The target is thiamine S protein from Methanomicrobiaceae, a member of a family of small sulfur carriers. Its site combines a strand surface with neighbouring loops and a glycine-rich C-terminal tail.

Target sequence: MRIKIKFYARFQEYFGSEIIKEIDNNSTDTLKSIAKSVTEDNPEGQAFIFDDAGNFYDYVILMKNGERIYSDDADEISAEDGDEIRIFPPVSGG

Starting 64-residue minibinder: SMSLFEQRLERAADLVVAEMQRRGHAAGAFPDDENVQIIVDGRVFTFTKDEAMDYDYVIKKLLQ

Predicted starting complex, target first:
């Protein structure tokens, strides 16, 4: 299966704007495991996305195919062929 | 160097984000190749770049 991961703003400096990940169709990979896999070659950038326990920081904004995914759910959602994952840094104000 | 269109788009997005922040929302704008993603209080809105130039339309959508 083929998954597209898009990064925004400062995350692009670490990972580029887009990564295409090809995964075995028999894979049990989750959105979290995929995001770890595509960021592992840049530990400095990865540390801005995942905490020491290996969880997404709550301030990281995740989308799958236009739907917001929260960090608590990222371990339970399996990737599907053609999925587009978007990863945003925090916003300010409020 | 940014094109004139890209400069206008950045300014238009900045004005929308500033207005949402003035209203007390956490907000940011994130252009990509074809669209502008605008995030308000964790909600993600996708606009074409042409749509994002229309301040009143964008504000109306963000407040729904």
């Amino acid at each position: 299966m083929r998954i597209k991961i898009k990064f925004y703003a400062r995350f692009q400096e670490y990972f580029g704007s887009e990564i295409i990940k090809e995964i075995d169709n028999n894979s049990t990979d989750t959105l979290k495991s995929i995001a770890k896999s595509v960021t592992e070659d840049n530990p400095e950038g990865q540390a801005f996305i995942f905490d020491d326990a290996g969880n997404f920081y709550d301030y990281v904004i995740l989308m799958k195919n236009g739907e917001r995914i929260y960090s608590d759910d990222a371990d339970e959602i399996s990737a599907e062929d053609g999925d587009e994952i978007r990863i945003f840094p925090p916003v300010s104000g409020g | 160097s940014m094109s004139l269109f890209e400069q206008r788009l950045e300014r238009a997005a900045d004005l929308v984000v500033a207005e949402m922040q003035r209203r007390g929302h956490a907000a940011g704008a994130f252009p990509d190749d074809e669209n502008v993603q605008i995030i308000v209080d964790g909600r993600v809105f996708t606009f074409t770049k042409d749509e994002a130039m229309d301040y009143d339309y964008v504000i109306k959508k963000l407040l729904q």

All structures, and all judgements of whether binding rises, falls or holds, come from computation rather than measurement. Each candidate is compared with the template, the best design so far. Residues belong to the binder unless assigned to the target.

## Candidate 1

I39->P replaces a first-strand isoleucine that packs against target I61, F88 and V91. With this substitution, the binder is predicted to underperform the template. No reliable pose emerges, possibly because proline offers less hydrophobic reach and lacks a backbone NH.

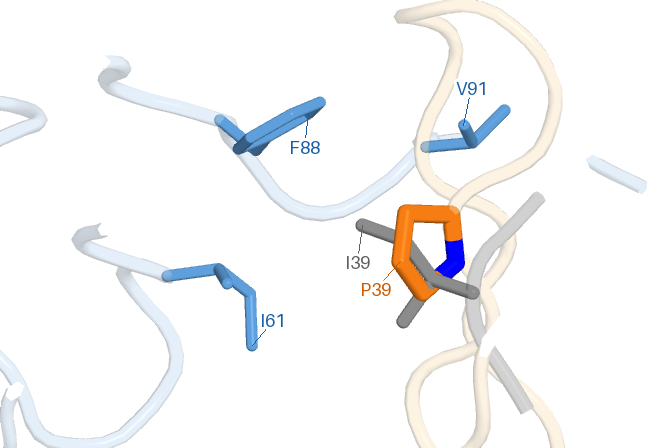
I39->P near target I61, F88 and V91, with the old side chain gray, the new one orange and target residues blue. Dashes in these pictures mark polar contacts in a single prediction; the text goes by what most predictions agree on, which may be fewer bonds.

## Candidate 2

G28->I, F30->Y and D32->N alter one loop. G28 grazes target V91, F30 contacts target Y8, A9, F88, P89 and V91, and D32 packs against and hydrogen-bonds to target Y8. The variant is expected to bind far less avidly than the template. Its placement is uncertain, and no single substitution can be blamed.

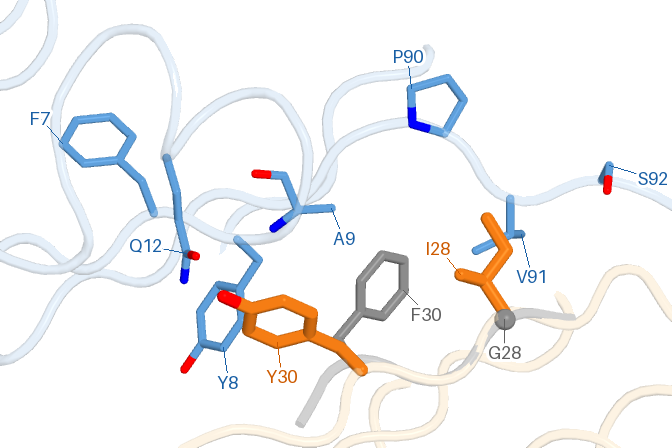
F30->Y and G28->I overlaid on the template pose, near target Y8, A9 and V91.

## Candidate 3

A26->K, F30->M and Q37->A change a loop alanine skimming the target's tail, the loop phenylalanine, and a strand glutamine resting on target Y8 and F88. After these substitutions, predicted affinity is much lower, with no dependable pose. Losing both ring and glutamine may leave the target's aromatics poorly covered.

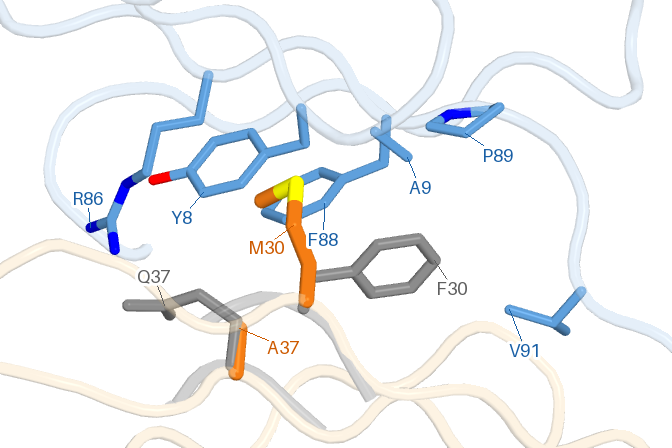
F30->M and Q37->A overlaid on the template pose, near target Y8 and F88.

## Candidate 4

G24->P, R43->F and V44->A replace a loop glycine brushing target G94, a second-strand arginine without steady contact, and its neighbour, which rests on target M63. The modelled complex is far less stable, its geometry unresolved. A stiffened loop or reduced packing could contribute.

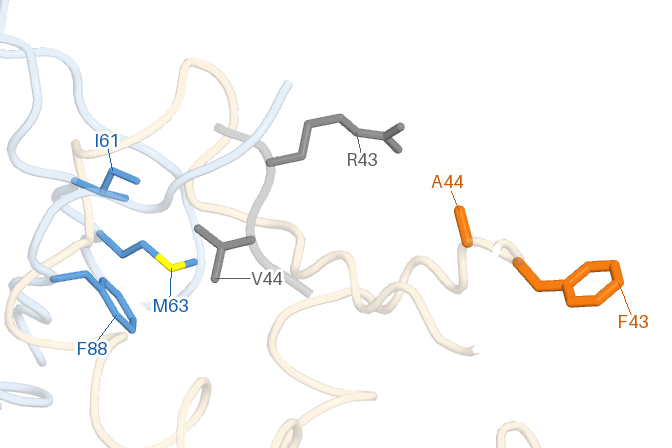
V44->A and R43->F overlaid on the template pose, near target I61, M63 and F88.

## Candidate 5

A12->K, Q21->K and D56->Y are helical substitutions. Of the original residues, only Q21 holds the target, hydrogen-bonding to its S92 backbone. Together they are predicted to be roughly affinity-neutral, and the template stays. The pose shifts: K21 forms a salt bridge with target E44, D14 forms another with target R10, and P31 packs against that arginine. K12 and Y56 make no lasting contact.

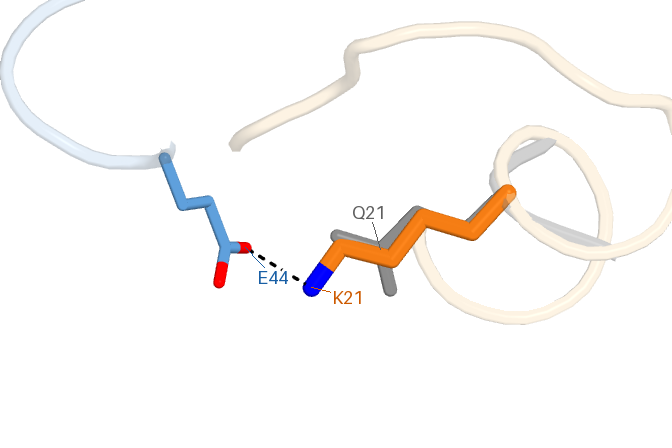
Q21->K near target E44, with the old binder overlaid on the new pose.

## Candidate 6

Q21->K alone replaces the amide that bonds to the target's S92 backbone. The binder is predicted to underperform the template and has no well-defined pose. The previous candidate's salt bridge therefore seems to depend on the accompanying substitutions.

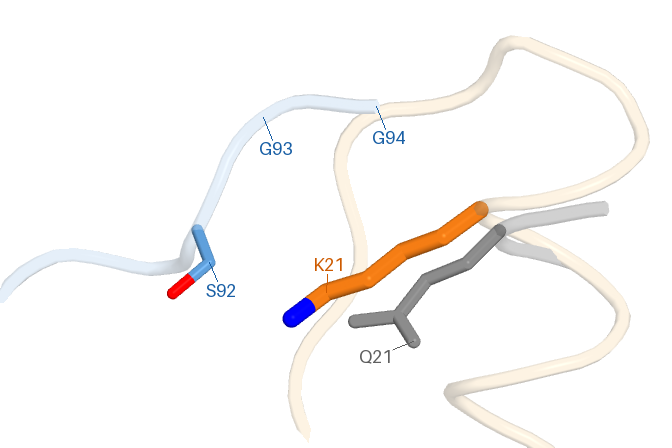
Q21->K near target S92, G93 and G94.

## Candidate 7

A27->T, P31->L and D32->S affect the loop, where A27 pairs backbone to backbone with target S92, P31 lightly touches target Y8, and D32 hydrogen-bonds to that tyrosine. The variant is expected to bind far less avidly and cannot be placed reliably. An altered loop shape or a lost carboxylate may be responsible.

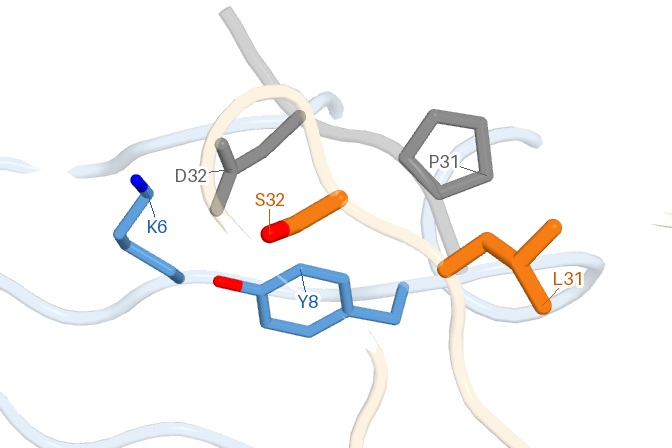
D32->S and P31->L near target K6 and Y8.

## Candidate 8

A27->K, Q37->M and G42->N change the backbone partner of target S92, the glutamine on target Y8 and F88, and a loop glycine whose backbone bonds to target R68. Predicted affinity is much lower. Without a trustworthy pose, the three effects cannot be separated.

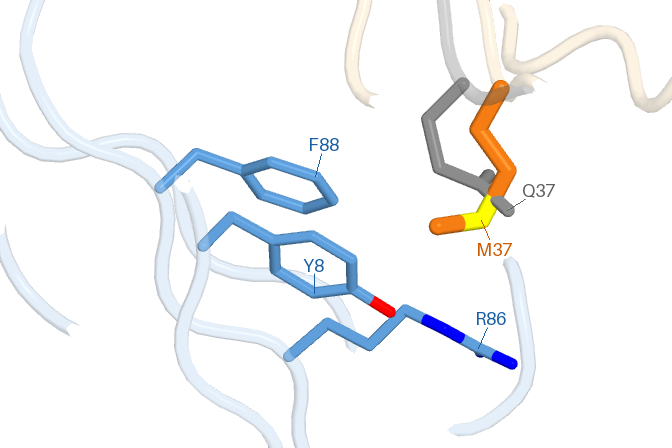
Q37->M near target Y8, R86 and F88.

## Candidate 9

A18->S, A27->S and Q37->F replace a helical alanine without steady contact, the alanine paired with target S92, and the glutamine on target Y8 and F88. The modelled complex is far more stable, and this candidate becomes the template.

S18 makes no steady contact, and S27 keeps the backbone bond. F37 retains target Y8 and F88 while also reaching target M63 and R86. A broad ring plausibly suits this aromatic and aliphatic surface better than an amide, although its contribution is not isolated.

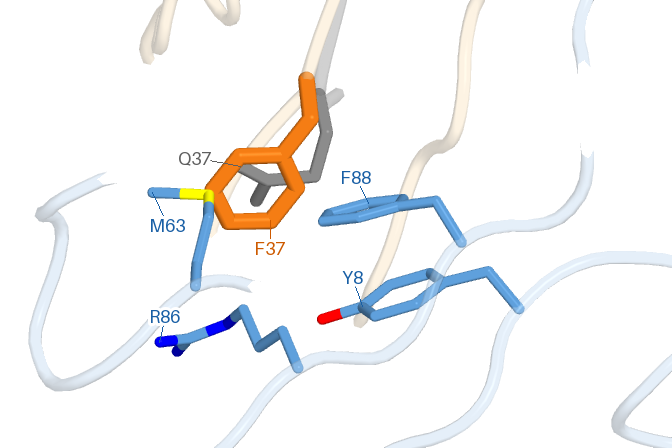
Q37->F among target Y8, M63, R86 and F88.

## Candidate 10

Q21->V, F30->Y and I39->V alter the hydrogen bond to target S92 and two hydrophobic residues that both contact target F88 and V91. The combination is predicted to reduce affinity.

Y30 keeps its packing and adds a bond to the target's P89 backbone, but V21 disengages and V39 loses target F88. The backbone bonds from H25 and S27 to the target's tail also disappear. Releasing the tail probably outweighs the new bond.

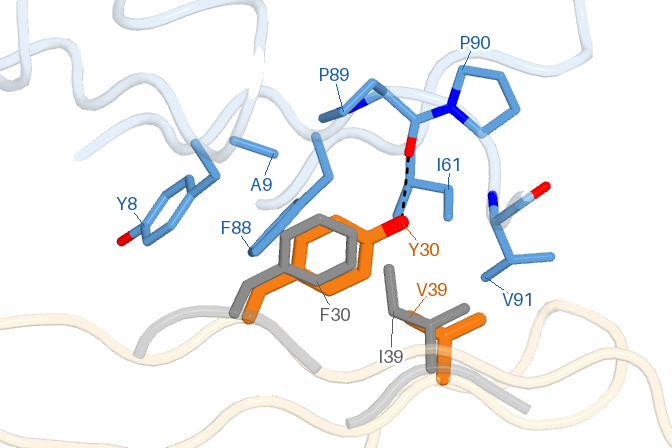
F30->Y and I39->V near target Y8, I61, F88, P89 and V91.

## Candidate 11

H25->Y, A26->K and S27->V span the segment beside the target's tail. H25 and S27 bond to the backbones of target G94 and S92, while A26 touches lightly. With these substitutions, the binder is expected to underperform the template.

K26 packs against target G93 and D32 gains a salt bridge with target K6, but both backbone bonds are lost, as is that of Q21. The larger side chains may disturb the loop's alignment with the tail.

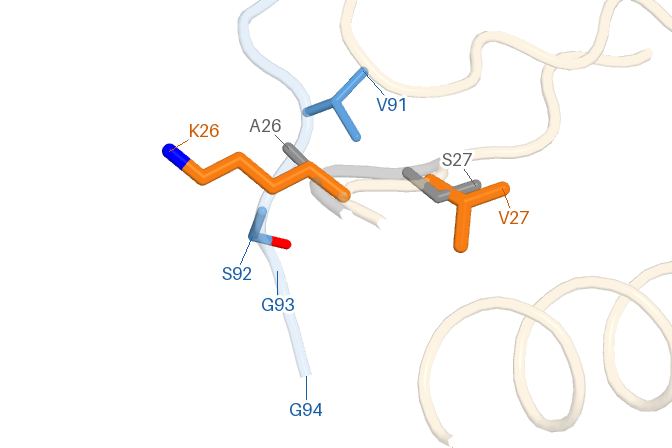
A26->K and S27->V beside target V91, S92, G93 and G94.

## Candidate 12

A26->S adds a hydroxyl to the alanine that skims target V91 through G94. The variant is predicted to bind less avidly than the template. S26 grazes only target V91, suggesting that even light contact with the tail matters.

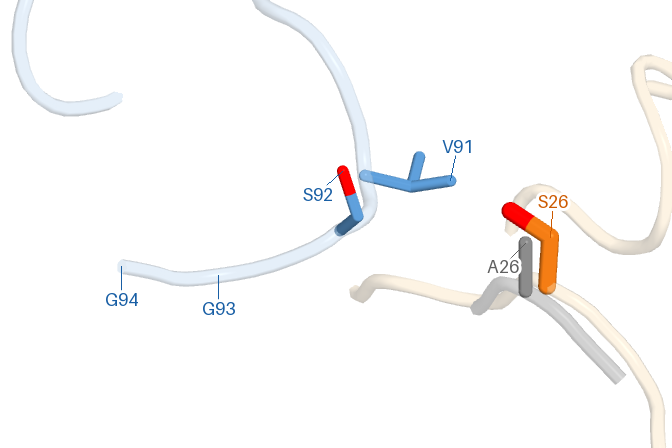
A26->S beside target V91, S92, G93 and G94.

## Candidate 13

F30->W enlarges the ring lying against target Y8, A9, F88, P89 and V91. After this substitution, predicted affinity is much lower. W30 keeps every partner except target V91. The indole may fit poorly at the base of the tail, though one lost contact hardly explains so large a drop.

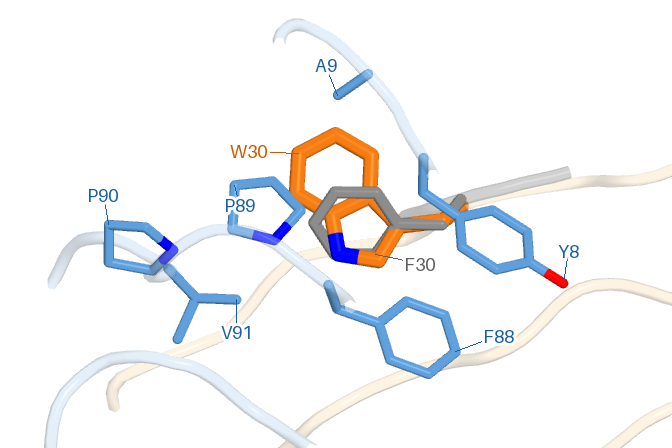
F30->W among target Y8, A9, F88, P89, P90 and V91.

## Candidate 14

I39->P, now on the template carrying S18, S27 and F37, again replaces the isoleucine on target I61, F88 and V91. The modelled complex is more stable, and this candidate becomes the template.

P39 keeps target I61 and V91 but not F88, and the G42 backbone bond moves from target R68 to Y70. The opposite outcome in candidate 1 shows that context matters. F37 may now cover target F88 well enough to let proline reshape the adjoining turn favorably.

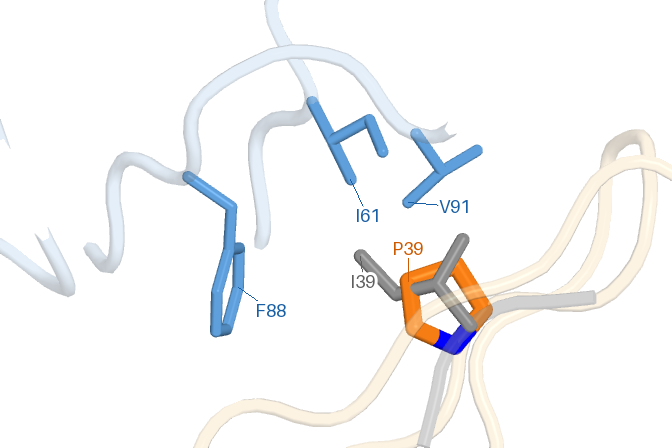
I39->P near target I61, F88 and V91.

## Candidate 15

G24->T, P39->G and G42->K replace the glycine near target G94, the proline on target I61 and V91, and the glycine bonded to target Y70. The combination is predicted to reduce affinity sharply and gives no credible pose. G39 has no side chain to pack, and the loops may need their glycines' backbone freedom.

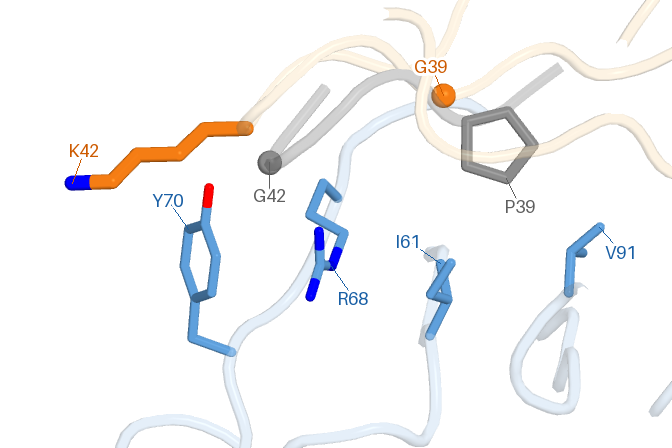
G42->K and P39->G near target I61, R68, Y70 and V91.

## Candidate 16

S27->Y places a large ring on the residue whose backbone pairs with target S92. The binder is predicted to underperform the template by a wide margin.

That backbone bond survives, and D32 gains a salt bridge with target K6. However, Q21 and H25 lose their bonds to the tail, and F30 loses target V91. The bulk appears to displace neighbouring contacts.

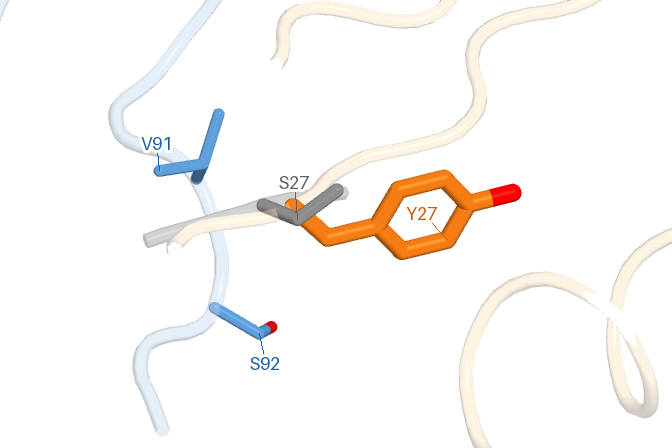
S27->Y beside target V91 and S92.

## Final design and target preferences

The best design is candidate 14, carrying A18->S, A27->S, Q37->F and I39->P. It has a confidently modelled interface and is predicted to bind far better than the starting design.

Final sequence: SMSLFEQRLERAADLVVSEMQRRGHASGAFPDDENVFIPVDGRVFTFTKDEAMDYDYVIKKLLQ

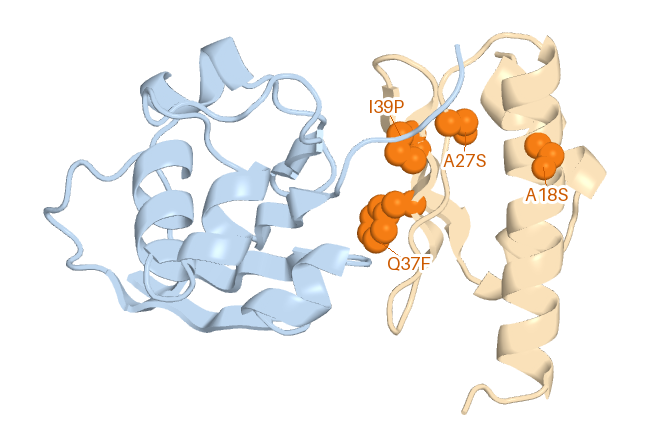
The final complex, with the target pale blue, the binder pale orange and side chains differing from the start as orange spheres.

The predictions favor phenylalanines at positions 30 and 37, sharing target Y8 and F88, with D32 hydrogen-bonding to that tyrosine. V44 covers target M63, and G42 offers its backbone to target Y70. Proline at position 39 suits target I61 and V91, but is favored only in the background containing S18, S27 and F37.

Along the target's tail, the predictions favor Q21 and the backbones of H25 and S27 as hydrogen-bond partners, with alanine at position 26 and a small side chain at 27. They disfavor tryptophan at 30, tyrosine at 27, serine at 26 and lysine alone at 21. Wherever a new salt bridge or hydrogen bond comes at the cost of the hold on the tail, predicted binding fails to improve.